Fitting a minibinder to a bacterial HEPN domain protein

The starting design is a 74-residue minibinder that lays two helices against a mostly helical patch of its target, a bacterial SAV-6107-like HEPN domain-containing protein. All structures and binding outcomes here are computed, and none is measured.

Target: MRVSLKQFLAEGRLKRHRTTPREVRDLLRVADRDLKDAAVDAISVDLRFQTAYQAAFQLATIVLAASGYRTTGVGHHWATFKVLPEVLGPEFQELAAYFDQCRGKRNLSDYDRAGEIAAEEATELLEEARQFRRTVLSWVRGHHPKLVAR

Starting design: MSFADGEFRSLEEYFRFFRRAFREFLERERRALEEVIRESGSEEALRNFGEAFANLLRLFLRRWAERLRELLAR

Here is the predicted structure of the unmutated complex.
């Protein structure tokens, strides 16, 4: 179901935010560090998954910031992925839903059992986050050139 | 009639929705381009917009091609 930006603004889940090129660079630097760390085979599968998820979330935050928004309050990860297709277009609905599923899996309450994240899931999330990075960078350069100093 | 994993009942319905979605995509991109031209219009800015447009179009078409394949697999 489509999320209304107007409704989220009225509810206080989303607020106007004026970003800067420096803020975008700093957020990208953090995302890039997380993508690099998530590729390290020596760390646990759970940590690789968690770190790749953090990268995807940071990239989504860049998209919202470039569009003039940020999410606030409890549940802002959920809200960020709900807003993402409204900013980028409905063709991103499935990717946003996938990242939201990963957010839920990251929830530590599901790890009280001996259940573990499969290595394939961490690899898939890292690959998807890398593809998303390419999309976000291309999109920022093309749609928001003033945010990328040249 | 609807399909188990599909949103579409027929090829006619599929292309009706696809055409609408494509028009909306192009309108969104046209407005973005107009803003880029207004703010800069430099050769580099236009080249970067073109790359973004191509990437987004590939993703858009991939999604709709996959939905078409799912419809035809029935």
């Amino acid at each position: 179901m489509r999320v209304s930006l107007k409704q989220f603004l009225a509810e206080g889940r989303l607020k106007r935010h004026r970003t800067t090129p420096r803020e975008v660079r700093d957020l990208l630097r953090v995302a890039d560090r997380d993508l690099k760390d998530a590729a390290v085979d020596a760390i646990s599968v759970d940590l690789r998954f968690q770190t790749a998820y953090q990268a995807a979330f940071q990239l989504a935050t860049i998209v919202l910031a470039a569009s003039g928004y940020r999410t606030t309050g409890v549940g802002h990860h959920w809200a960020t992925f709900k807003v993402l297709p409204e900013v980028l277009g409905p063709e991103f609905q499935e990717l946003a839903a996938y990242f939201d599923q990963c957010r839920g899996k990251r929830n530590l309450s599901d790890y009280d059992r001996a259940g573990e994240i499969a290595a394939e899931e961490a690899t898939e999330l890292l690959e998807e986050a890398r593809q998303f990075r390419r999309t976000v960078l291309s999109w920022v350069r093309g749609h928001h050139p003033k945010l990328v100093a040249r | 009639m609807s399909f188990a994993d599909g949103e579409f009942r027929s090829l006619e319905e599929y292309f009706r929705f696809f055409r609408r979605a494509f028009r909306e995509f192009l309108e969104r991109e046209r407005r973005a381009l107009e803003e880029v031209i207004r703010e800069s219009g430099s050769e580099e800015a236009l080249r970067n917009f073109g790359e973004a447009f191509a990437n987004l179009l590939r993703l858009f078409l991939r999604r709709w091609a996959e939905r078409l394949r799912e419809l035809l697999a029935r």

On the binder's first helix, R28 forms a salt bridge with target E91, and E29 hydrogen-bonds to target H143. Binder A32, V36 and E39 lie along target H143, P145 and K146. On the second helix, N48, F49 and N55 meet the target between S138 and H143, while binder L56, L59, F60 and R63 gather around target E91 and F92.

Would one expect the N48->E variant to bind less well than the starting design?

Result: Yes, weaker binding is expected. Binder N48 rests against target R141. Glutamate might seem a natural partner for that arginine, but the variant has no reliable placement on the target, so its contacts cannot explain the loss.

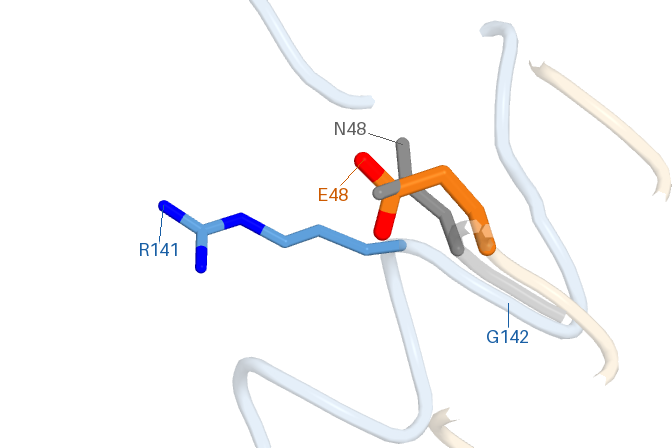
N48->E beside target R141 and G142, with the old side chain in gray, the new one in orange and target residues in blue. Dashes in these pictures mark polar contacts in a single prediction; some don't hold up in repeat predictions, and the text doesn't count them.

Is the N48->Y variant likely to gain or lose affinity?

Result: It is predicted to lose a great deal. With a bulky ring replacing the amide next to target R141, the binder's position is again uncertain. Both substitutions suggest that this spot prefers something small and neutral.

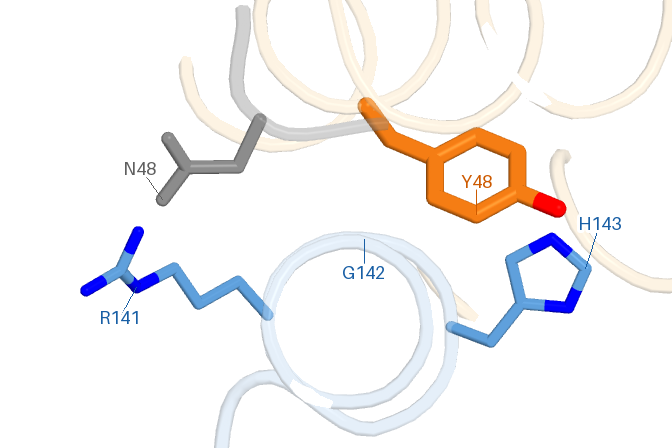
N48->Y, laid onto the earlier design's pose, near target R141, G142 and H143.

What impact does R28->Y have on binding strength?

Result: Predicted binding strength decreases. Tyrosine lacks the positive charge that pairs binder R28 with target E91, and no dependable docking emerges. Losing that salt bridge is a plausible cause.

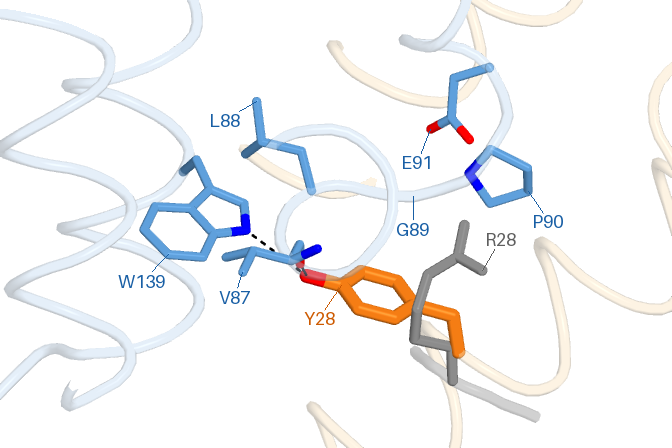
R28->Y with target residues including L88, P90, E91 and W139.

Following L59->I, how does the binder compare with the starting design?

Result: It is predicted to bind better. Binder I59 keeps leucine's contact with target F92 and adds target T135, while binder L56 now reaches target W139. Binder R63 gives up its hydrogen bond to the target's P90 backbone and its packing against E91. Isoleucine branches closer to the backbone, which may improve the hydrophobic fit enough to cover that cost. The mutation carries forward.

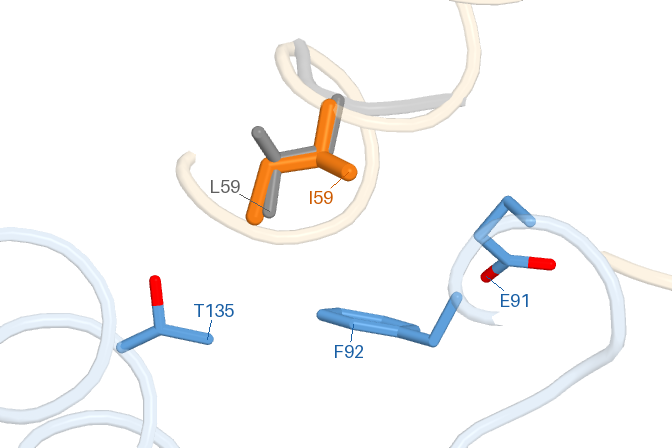
L59->I among target E91, F92 and T135.

If the best design so far acquires R67->L, which way does binding move?

Result: Probably nowhere, as the prediction stays about level. Neither arginine nor leucine holds a lasting contact with the target in this comparison, so there seems little to gain or lose. The binder keeps R67.

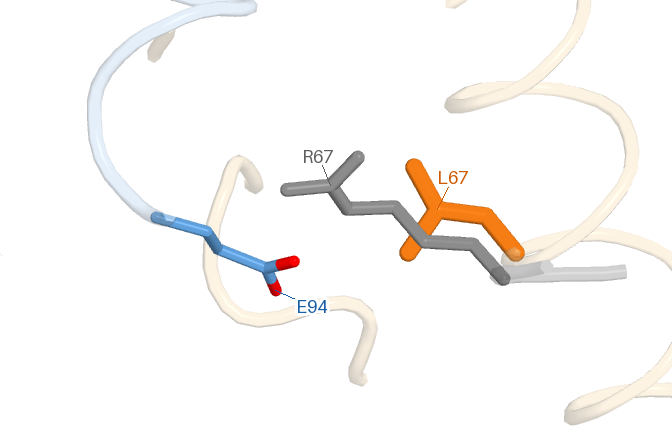
R67->L shown with target E94.

Is A32->L a help, a hindrance or neither?

Result: A hindrance to predicted binding. Both alanine and leucine sit against target H143, so the larger side chain finds no new partner. It may crowd the site, though the contacts do not establish that.

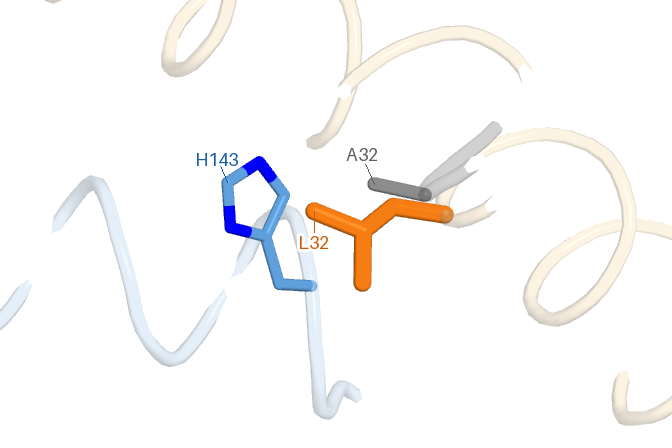
A32->L beside target H143.

Would one expect E51->Q/L56->F to bind less well than the best design so far?

Result: Yes, much weaker binding is expected. Beforehand, binder E51 only grazes target S138, while binder L56 nestles against target F92 and W139. Afterward, the complex cannot be modelled with confidence. Phenylalanine may be too large to fit beside those rings, but its effect cannot be separated from the lost charge at binder position 51.

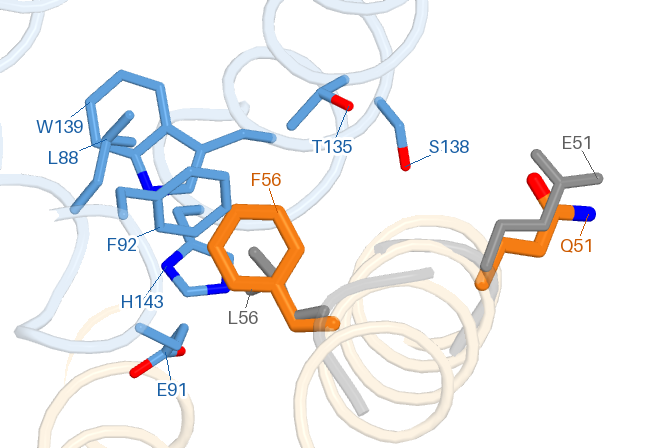
E51->Q/L56->F with target residues including F92, S138 and W139.

Is the R63->H variant likely to gain or lose affinity?

Result: It is predicted to gain. In the best design so far, binder R63 only skims target E91 and E94, whereas histidine settles against E91. A compact ring may suit this space better than a long, flexible side chain that is scarcely engaged. H63 joins I59 in the binder.

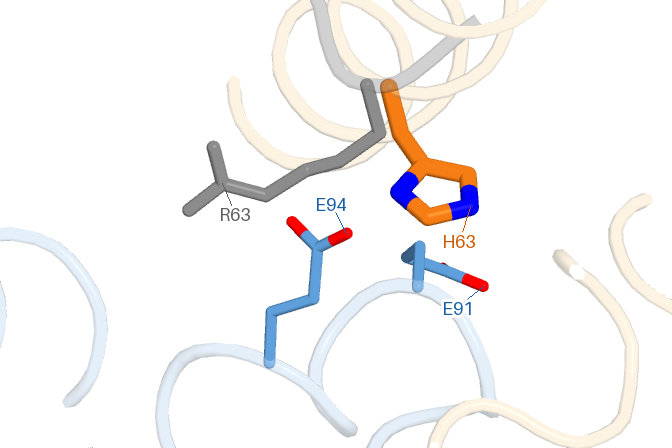
R63->H near target E91 and E94.

What does R28->E/E29->M do to binding strength?

Result: Computed binding strength falls sharply, and the binder's placement becomes unclear. One mutation puts a negative charge where arginine pairs with the acidic target E91. The other removes the carboxylate that hydrogen-bonds to target H143. Either or both could be responsible.

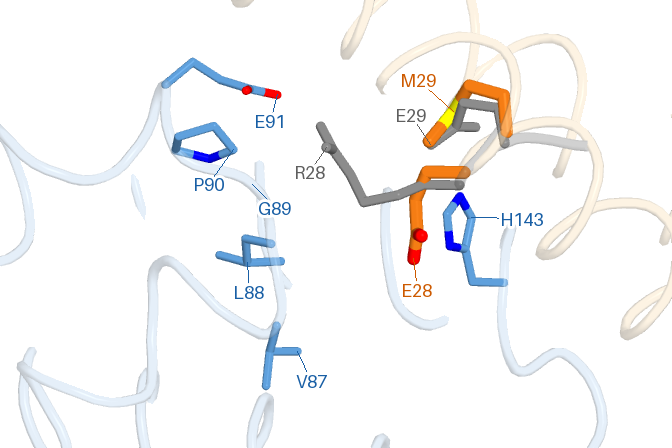
R28->E/E29->M, laid onto the earlier design's pose, with target residues including P90, E91 and H143.

Following F25->L, how does the binder compare with the best design so far?

Result: It is predicted to bind far worse. Phenylalanine and leucine both merely brush target E91, so the contacts do not explain the drop. The ring might support the binder's own fold or position its neighbors.

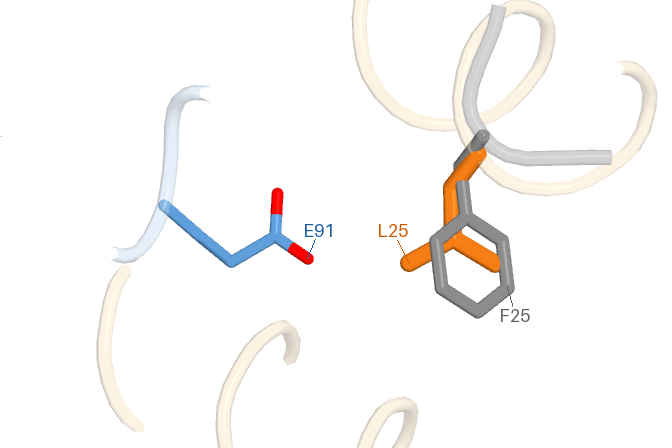
F25->L beside target E91.

If the best design so far takes on F25->Y/L56->D, which way does binding move?

Result: Steeply downward, the prediction says, with no trustworthy arrangement of the complex. Tyrosine adds a hydroxyl to a ring in glancing contact with target E91. Aspartate puts a charge where leucine meets target F92 and W139. Burying a charge against hydrophobic rings is usually costly, although this pair does not isolate that effect.

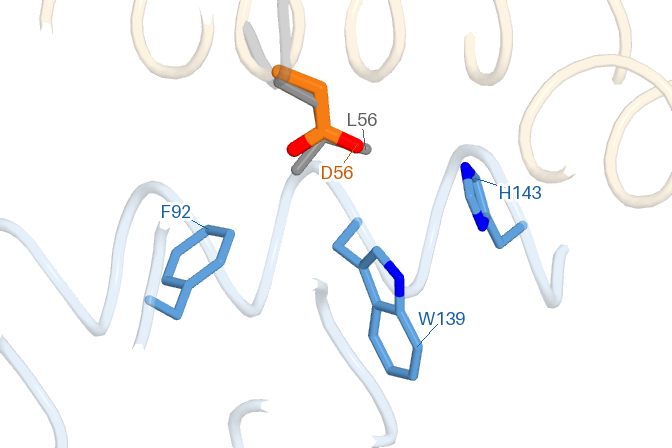
L56->D, laid onto the earlier design's pose, near target F92, W139 and H143.

What is the verdict on F49->I: help, hindrance or neither?

Result: A large predicted hindrance. Binder F49 lies against target G142 and H143, and the isoleucine variant finds no convincing seat. Glycine leaves the target's backbone exposed, and a broad, flat ring probably covers it better than a shorter, branched side chain.

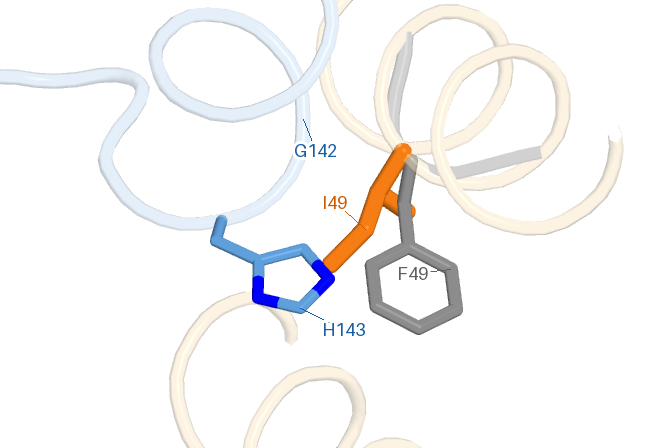
F49->I, laid onto the earlier design's pose, beside target G142 and H143.

Would one expect A4->E/E66->R to bind less well than the best design so far?

Result: No, better binding is expected. Neither original residue consistently touches the target. Now E4, in a binder loop, rests against target R2, and binder R66 forms a salt bridge with target E94, while a bridge from binder R67 to E94 drops out. Both new residues complement their partners' charges, so neither can take sole credit. Both carry forward.

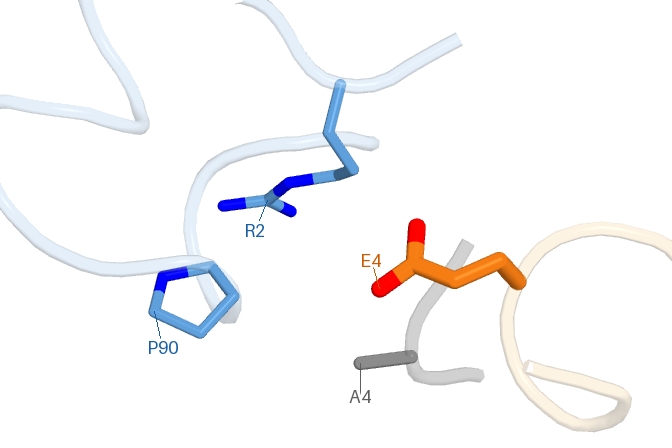
A4->E near target R2 and P90.

Is the E29->N variant likely to gain or lose affinity?

Result: It is predicted to lose affinity. Asparagine preserves the hydrogen bond to target H143, but binder L56 loses contact with target W139. Making that bond with a shorter side chain may shift the binder, and the missing charge could also matter.

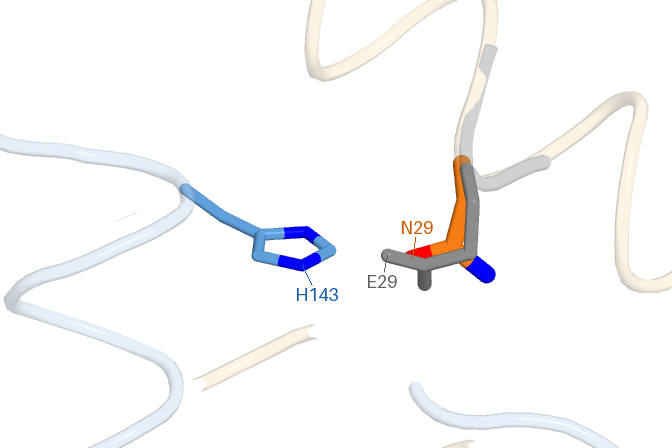
E29->N beside target H143.

What impact does R66->K have on binding strength?

Result: Predicted binding strength is essentially unaffected. Lysine, like arginine, forms a salt bridge with target E94, suggesting that positive charge matters more here than exact shape. The binder keeps R66.

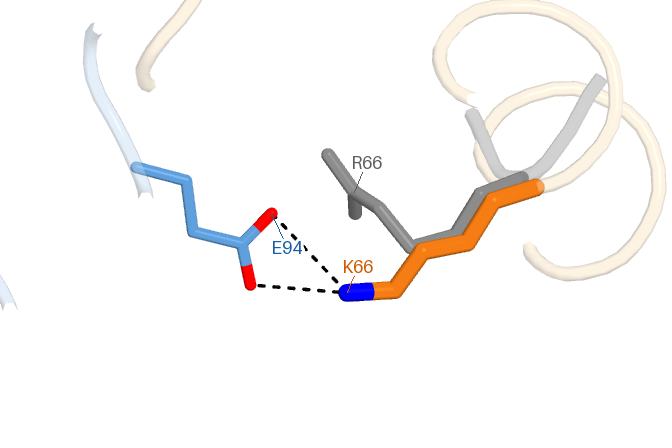
R66->K beside target E94.

Following L56->A, how does the binder compare with the best design so far?

Result: It is predicted to bind far worse. Leucine reaches target F92 and W139, while alanine keeps no stable contact with the target. Its methyl group is probably too short to fill the space. This single mutation shows that binder position 56 matters to the prediction on its own.

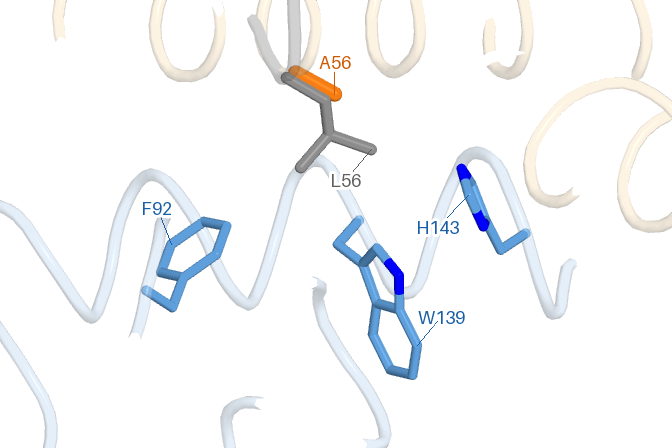
L56->A near target F92, W139 and H143.

The best design overall carries A4->E/L59->I/R63->H/E66->R. It is predicted to bind far better than the starting design, and its interface is modelled with confidence.

Final design: MSFEDGEFRSLEEYFRFFRRAFREFLERERRALEEVIRESGSEEALRNFGEAFANLLRIFLRHWARRLRELLAR

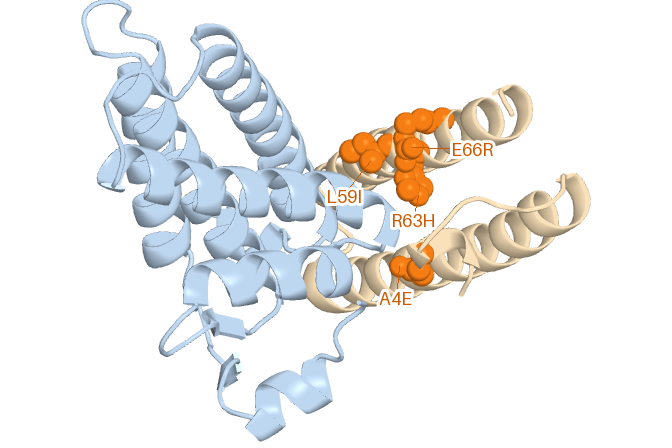
The whole final complex, with the target in pale blue, the binder in pale orange and side chains that differ from the start as orange spheres.

Against this target, the predictions favor a closely fitted hydrophobic center: leucine at binder position 56 against target F92 and W139, and isoleucine at binder position 59 against target F92 and T135. Along target R141 to H143, they favor the binder's neutral N48, aromatic F49, small A32 and hydrogen-bonding E29. Binder F25 is also preferred, despite its faint contact.

Around that center, they favor complementary charges, with binder R28 facing target E91 and arginine or lysine at binder position 66 facing target E94. The binder's compact H63 suits the surface of target E91. Binder E4 near target R2 may help too, though it is only introduced alongside R66.

The changes they disfavor in the binder are shrinking L56, swapping the rings of F25 or F49 for aliphatic side chains, enlarging A32, making N48 acidic or bulky, shortening E29 to an amide and removing the positive charge of R28. An aromatic or acidic residue at binder position 56 also looks risky, though that evidence comes only from paired mutations.